# Designing a helical minibinder for a PqqD family protein

A phenylalanine on a loop of the target, a PqqD family protein from Sulfolobaceae, offered an aromatic surface for a binder helix to rest against. Beside it ran a strand with exposed backbone, and beyond that lay a hydrophobic pocket between helices.

The target sequence was: MELKKRIKLKEEKFGVVVFDTETEKVFVTNNIGKEIIEKLKEGKNLNQIVDELVKEYEEDSEQIRKDVNEFIEQLKKMDLVKE

The starting minibinder, 94 residues long, was: GRFNKFSELNRRLNEIMEEVQKVKREGKGDENEELLDFLEESAEELEEEIEKAEEKTEDEDDIAILEVLLEIAEFILEMIEQVRREIRRRRRSQ

Modelled complex:
Amino acid sequence: MELKKRIKLKEEKFGVVVFDTETEKVFVTNNIGKEIIEKLKEGKNLNQIVDELVKEYEEDSEQIRKDVNEFIEQLKKMDLVKE
Amino acid sequence: GRFNKFSELNRRLNEIMEEVQKVKREGKGDENEELLDFLEESAEELEEEIEKAEEKTEDEDDIAILEVLLEIAEFILEMIEQVRREIRRRRRSQ
Repeated sequence: MELKKRIKLKEEKFGVVVFDTETEKVFVTNNIGKEIIEKLKEGKNLNQIVDELVKEYEEDSEQIRKDVNEFIEQLKKMDLVKE
Repeated sequence: GRFNKFSELNRRLNEIMEEVQKVKREGKGDENEELLDFLEESAEELEEEIEKAEEKTEDEDDIAILEVLLEIAEFILEMIEQVRREIRRRRRSQ
């Protein structure tokens, strides 16, 4: 899974603004969502992303996995990622 | 979720933009002006929801996110007016 090539990212203090240059749709998220997006750009899969966030935030892995899945589903609904 | 607290507002704005883009490309006839009126009303309702969410929000980063969402709503409203003018121009040119 990876971001579509037409997507542009604008880093902000609060997180990141994601812009689709073809549809002009905009997706806005906070700094934690920005981390997930950066890991997707690095080519990491869902399991790798979850594992890294579990280490970083020292939270229950099931809860983090659920949160990451929800975030990825939102990216899919907005047509921002390809499989 | 915590990564995307305002994702539903963002999604609804993008759905409206998608419909506006369809009308912009292919719109003609009275039903498309009625659709634009509906889309405008929907965007204004979302603006109101975003403003209410901002009133309840204390976190500065969350407020900044809501302000970007408000800017998106305002852009959609500008686009709707542009498309409305284009549809009316097409009718006069026929």

Every structure and outcome here was computed, and none came from a laboratory measurement.

That phenylalanine, target F14, met D61, A64, I65 and V68 of binder helix 3. From binder helix 1, N10 and N14 hydrogen-bonded to the backbone of the target strand, while F3 in the binder's N-terminal loop filled the pocket. Each design was made from the best so far, called the current lead, and compared with it.

## The N-terminal loop and helix 3

Together, R2Q and I72V likely left complex formation about the same. In the binder's loop, R2 had formed salt bridges with target E59 and D67, which neutral glutamine could not replace. On helix 3, the smaller V72 still reached target V26. The starting design remained the lead.

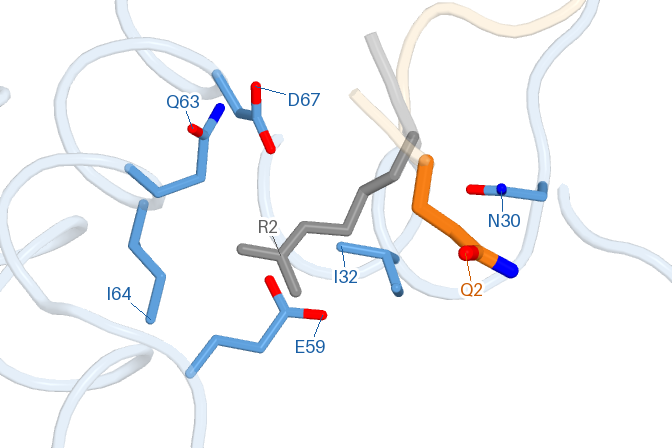
R2Q is shown near target N30, E59 and D67, with the old side chain gray, the new one orange and target residues blue. Throughout, dashed lines are the polar contacts of just the one model drawn; only those that persist from model to model count as bonds in the text.

For M79N, the predicted change in binding was essentially none. Both side chains only grazed target E24 from helix 3, which suggested that this position was peripheral. The swap was not kept.

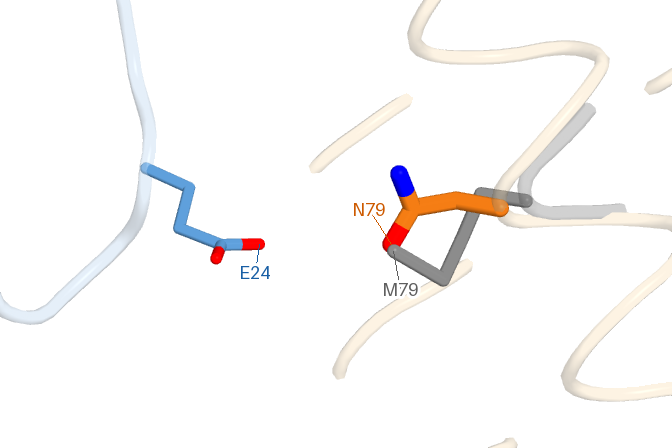
M79N is shown beside target E24.

The call for R2K was that predicted binding stayed flat. Lysine preserved the loop's positive charge, its salt bridge to target E59 and its backbone hydrogen bond to target N30. Losing the bridge to target D67 appeared to cost little, and the lead stayed unchanged.

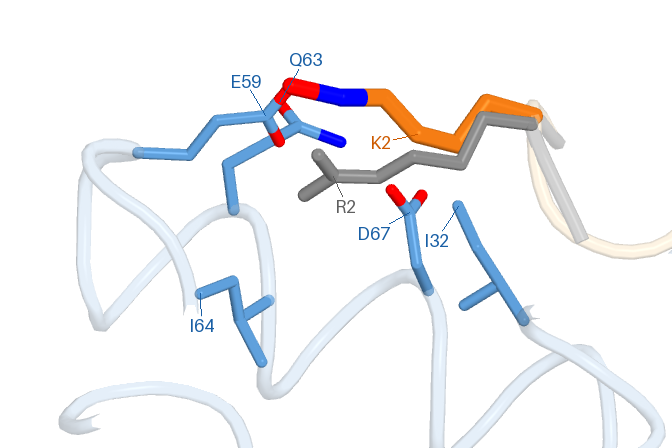
R2K is shown with target I32, E59 and D67.

The swaps F3L, N14F and L69E made predicted binding weaker. Leucine stayed in the pocket but lost contact with target V68 and a backbone hydrogen bond to target T29. Phenylalanine at binder position 14 lay against target K25 and M78, but could not hydrogen-bond to the target V26 backbone as asparagine had. Binder E69 brought a charge against hydrophobic target V28. Any of these could have contributed, and all were discarded.

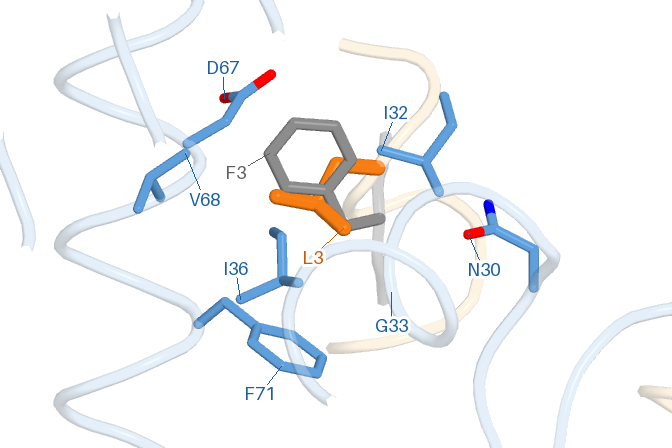
F3L is shown among target I32, I36, V68 and F71.

## Along the target strand and into the pocket

Against the target, the M17I design was predicted to perform better than the current lead. Methionine on helix 1 had made no lasting contact, whereas isoleucine rested against target E24, and binder F3 gained a backbone hydrogen bond with target N30. The less flexible branched side chain may have seated the helix more steadily. This design became the lead.

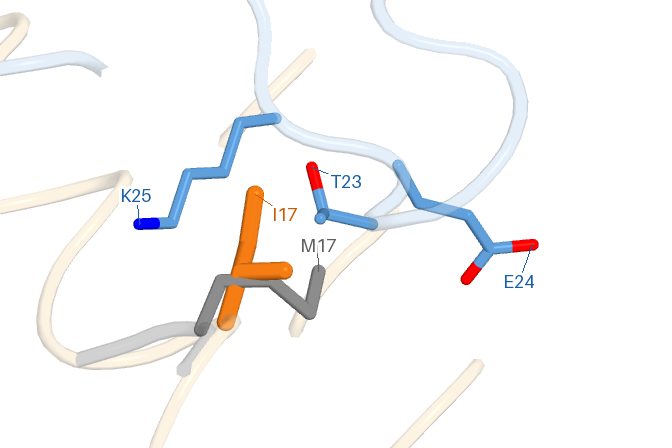
M17I is shown with target T23, E24 and K25.

The combination of N14Y, I17Y and I72F likely disfavored complex formation by a wide margin. The old side chains had lined target E24, K25 and V26, but the new design could not be placed reliably, leaving no contacts to compare. Three aromatic rings may have crowded the strand. None was kept.

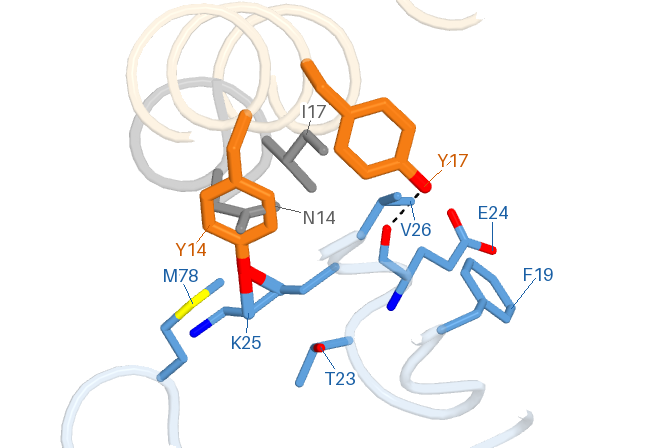
N14Y and I17Y are shown near target E24, K25, V26 and M78.

For F3M, S7K and I72V, the predicted change in binding was an increase. Flexible, hydrophobic methionine kept the loop's backbone hydrogen bonds and its pocket contacts, apart from target V68. Lysine on helix 1 only brushed target Q74, as serine had. Valine still met target V26, and binder F75 gained contact with target E24. These modest shifts did not single out a cause, and all three swaps were carried forward.

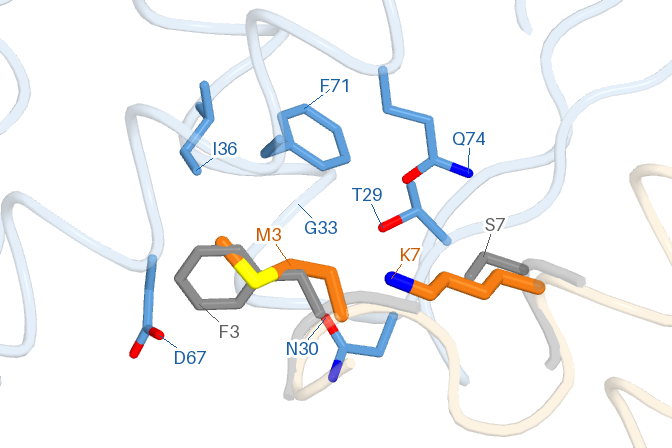
F3M and S7K are shown with target N30, I36, F71 and Q74.

The call for E26R with L69F was that predicted binding went up. On helix 3, leucine had scarcely reached target V28, while the larger phenylalanine settled against it. Binder N4 also gained a hydrogen bond to target Q74. Better hydrophobic packing was a plausible cause, although the charge reversal at binder position 26, on helix 1 and without steady contact before or after, could have acted indirectly. Both swaps entered the lead.

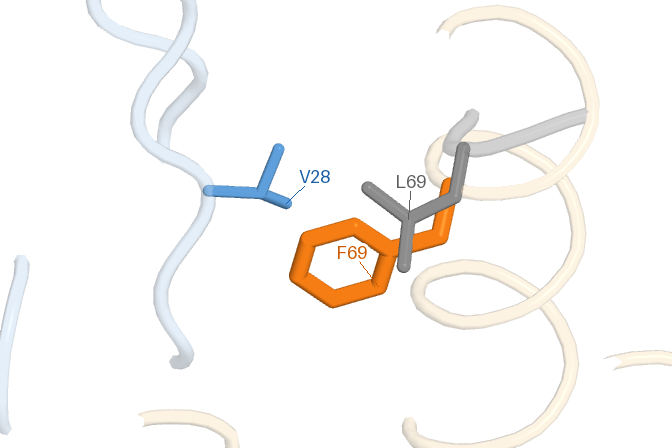
L69F is shown beside target V28.

## The start of helix 1

K7M made predicted binding weaker. In the current lead, binder K7 now lay along target E70 and Q74 and formed a salt bridge with E70. Methionine kept the Q74 contact and added a backbone hydrogen bond there, but lost the charge pairing, while binder M3 and N4 lost contact with target F71. The lysine may have helped to position the neighboring loop, and it was retained.

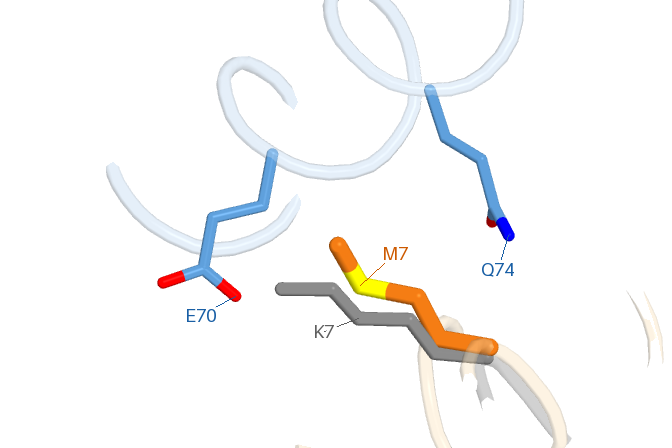
K7M is shown with target E70 and Q74.

Against the target, the F6I design was predicted to perform far worse than the current lead. Binder F6 had no persistent target contact, and the variant gave no trustworthy arrangement of the complex, so contacts did not explain the result. The ring may have supported the binder's own structure, and it stayed.

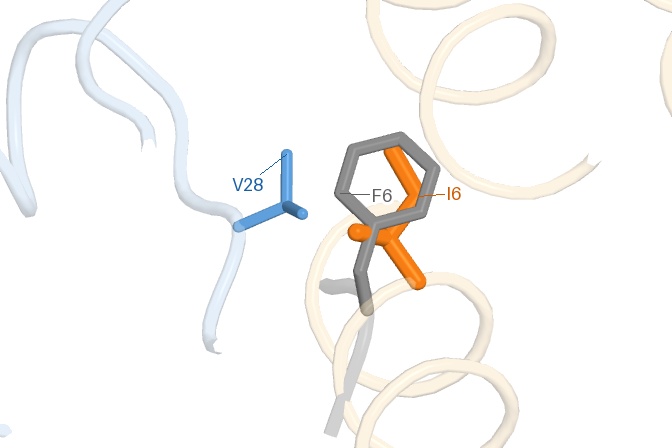
F6I is shown near target V28, with the variant laid onto the earlier design's pose.

K7L with I65V likely disfavored complex formation strongly. Leucine spread across target F27, E70, F71 and Q74 but could not form the salt bridge, and binder M3 shifted away from target I36 and V68. On helix 3, valine still touched target F14 and N30. Leucine's broader contact evidently did not offset the losses, and the pair was dropped.

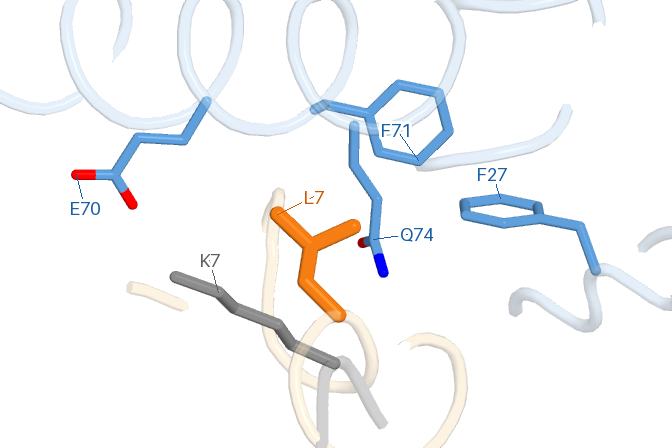
K7L is shown among target F27, E70, F71 and Q74.

For K7L, I65V and F75Y, the predicted change in binding was a large decrease. Leucine and valine made the same contacts as in the preceding design, while tyrosine on helix 3 replaced packing against target E24 with a hydrogen bond. Binder M3 lost target F71. The added hydroxyl did not rescue the pair, and the lead stood.

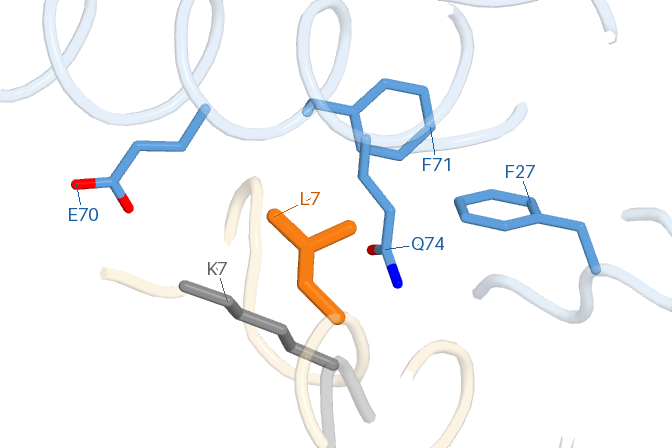
The K7L swap of this design is shown with target F27, E70, F71 and Q74.

## The pocket and the target's aromatic loop

The call for G1S was that predicted binding stayed flat. At the binder's tip, a backbone hydrogen bond to target D67 gave way to packing against the same residue, apparently an even trade. Glycine was retained.

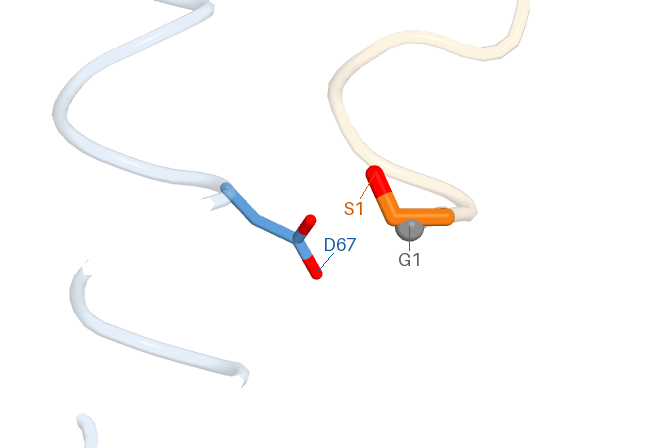
G1S is shown beside target D67.

M3Y with N14S made predicted binding much weaker. Tyrosine brought a polar hydroxyl to the largely hydrophobic pocket and lost contact with target V68. Serine, shorter than asparagine, lost the hydrogen bond to the target V26 backbone and only skimmed target K25 and M78. Binder G1 and N4 also lost hydrogen bonds. With two regions disturbed, the blame could not be divided, and neither swap was kept.

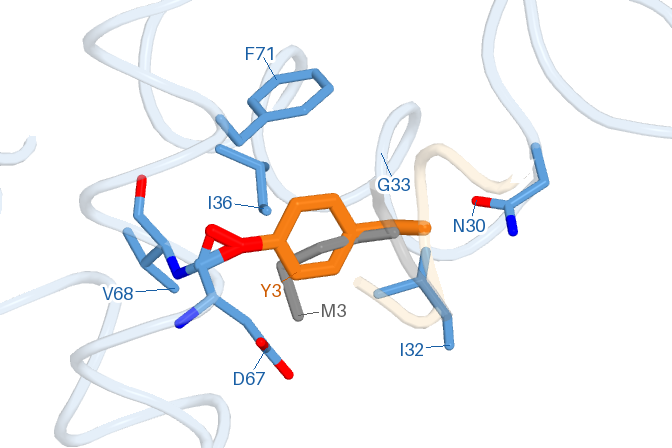
M3Y is shown among target I32, I36, D67, V68 and F71.

Against the target, the design with G1S, R11E and I65V was predicted to perform worse than the current lead. Serine lost glycine's bond to target D67, and the shorter valine held target F14 but no longer reached target N30. Binder position 11, on helix 1, made no lasting contact either way. Because G1S alone had been neutral, suspicion fell on the other swaps or the combination. The design was set aside.

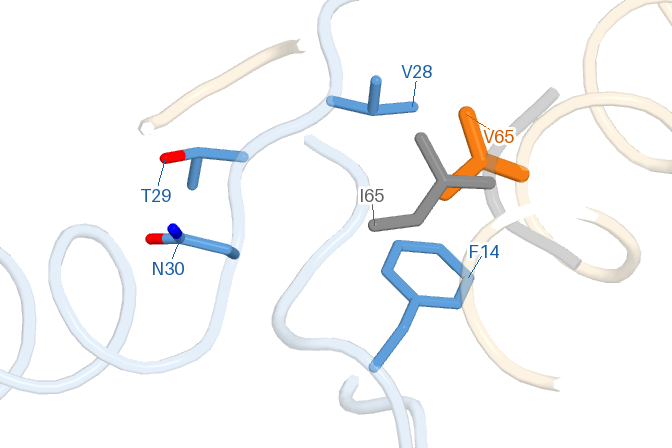
I65V is shown with target F14, V28 and N30.

Together, K7L, R11E and A64G likely disfavored complex formation by a large margin. Glutamate gained a salt bridge to target K77, but leucine forfeited the one to target E70. Glycine removed the methyl group that had rested on target F14, and may also have loosened helix 3. None of the swaps was carried forward.

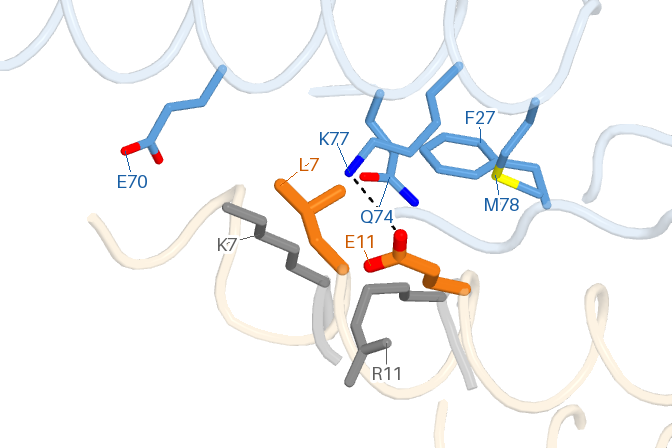
K7L and R11E are shown with target F27, E70, Q74 and K77.

For M3F, A64G and V68P, the predicted change in binding was a steep decrease. Phenylalanine occupied the pocket, as in earlier leads, while glycine again nearly lost target F14. Binder V68 had covered target F14 and V28, but proline met target E12 instead. Proline lacks the backbone NH that a helix uses for hydrogen bonding, so distortion of helix 3 was a reasonable inference, though no swap was isolated. The lead was unchanged.

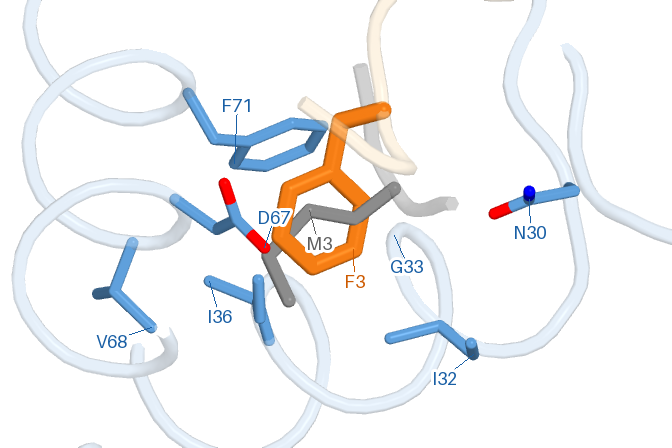
M3F is shown among target I32, G33, I36, D67 and F71.

## The acidic edges of the site

The call for K7L alone was that predicted binding went down, and lysine stayed. Leucine added contact with target F27 and F71 but lost the salt bridge to target E70, and binder N4 lost contacts with target E70, F71 and Q74. As with methionine, this suggested that charge was worth more here than hydrophobic surface. The steeper fall for K7L with I65V implied that valine had carried a cost of its own.

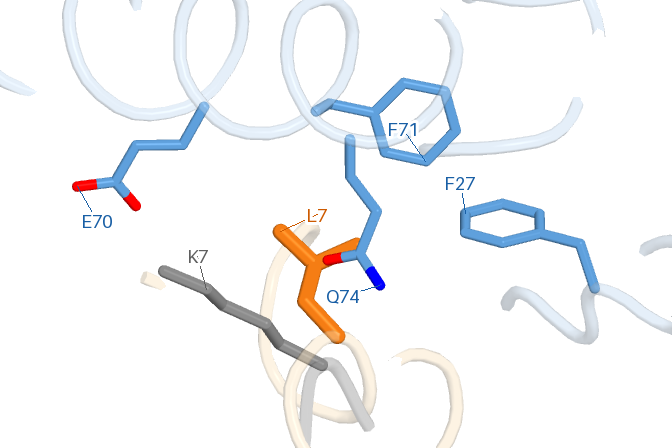
The single K7L swap is shown with target F27, E70, F71 and Q74.

F75Y made predicted binding weaker. Phenylalanine on helix 3 had lain against target E24, whereas tyrosine hydrogen-bonded to it, and binder N4 lost its hydrogen bonds to target E70 and Q74. A hydrogen bond at a surface competes with water, so the new one may not have repaid these losses. The swap was rejected.

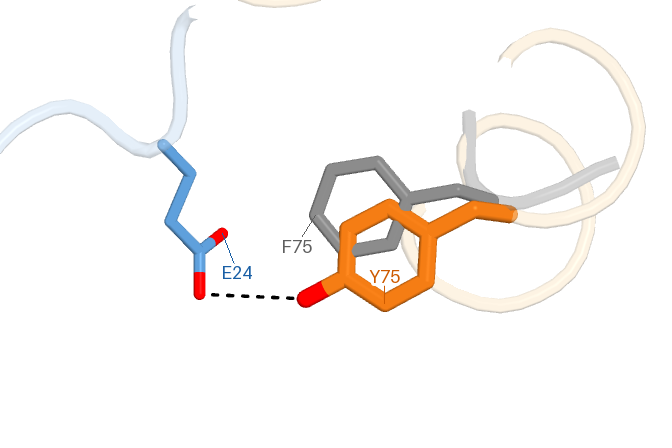
F75Y is shown beside target E24.

## The whole interface

The best design carried F3M, S7K, M17I, E26R, L69F and I72V. It was predicted to bind far better than the starting design, and its interface was modelled with confidence.

Its sequence was: GRMNKFKELNRRLNEIIEEVQKVKRRGKGDENEELLDFLEESAEELEEEIEKAEEKTEDEDDIAILEVFLEVAEFILEMIEQVRREIRRRRRSQ

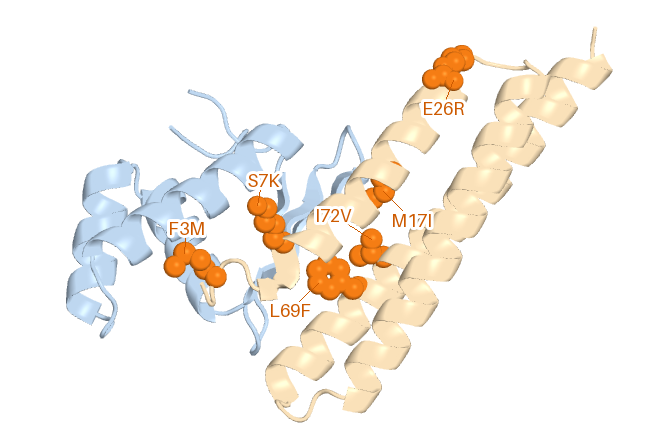
The whole final complex is shown with the target pale blue, the binder pale orange and the side chains that differ from the start as orange spheres.

Around the pocket, the predictions favored a hydrophobic side chain at binder position 3, methionine in the best design, against target I32, I36, V68 and F71. Polar residues flanked it, with binder N4 hydrogen-bonding to the target helix and binder K7 pairing with target E70. Binder positions 1, 2 and 79 tolerated the single swaps tried.

Along the strand, they favored asparagines at binder positions 10 and 14, bonded to the backbone of target V28 and V26, with isoleucine at binder position 17. On helix 3, they favored a nonpolar face: binder A64, I65 and V68 around target F14, followed by binder F69, V72 and F75 against target V28, V26 and E24, respectively.

The predictions argued against trading binder K7 for a hydrophobic residue, F6 for isoleucine or F75 for tyrosine. With less certainty, because the swaps came in groups, they also disfavored tyrosine in the pocket, replacing binder N14, crowding the strand with aromatic rings, shortening binder I65, and putting glycine or proline into helix 3.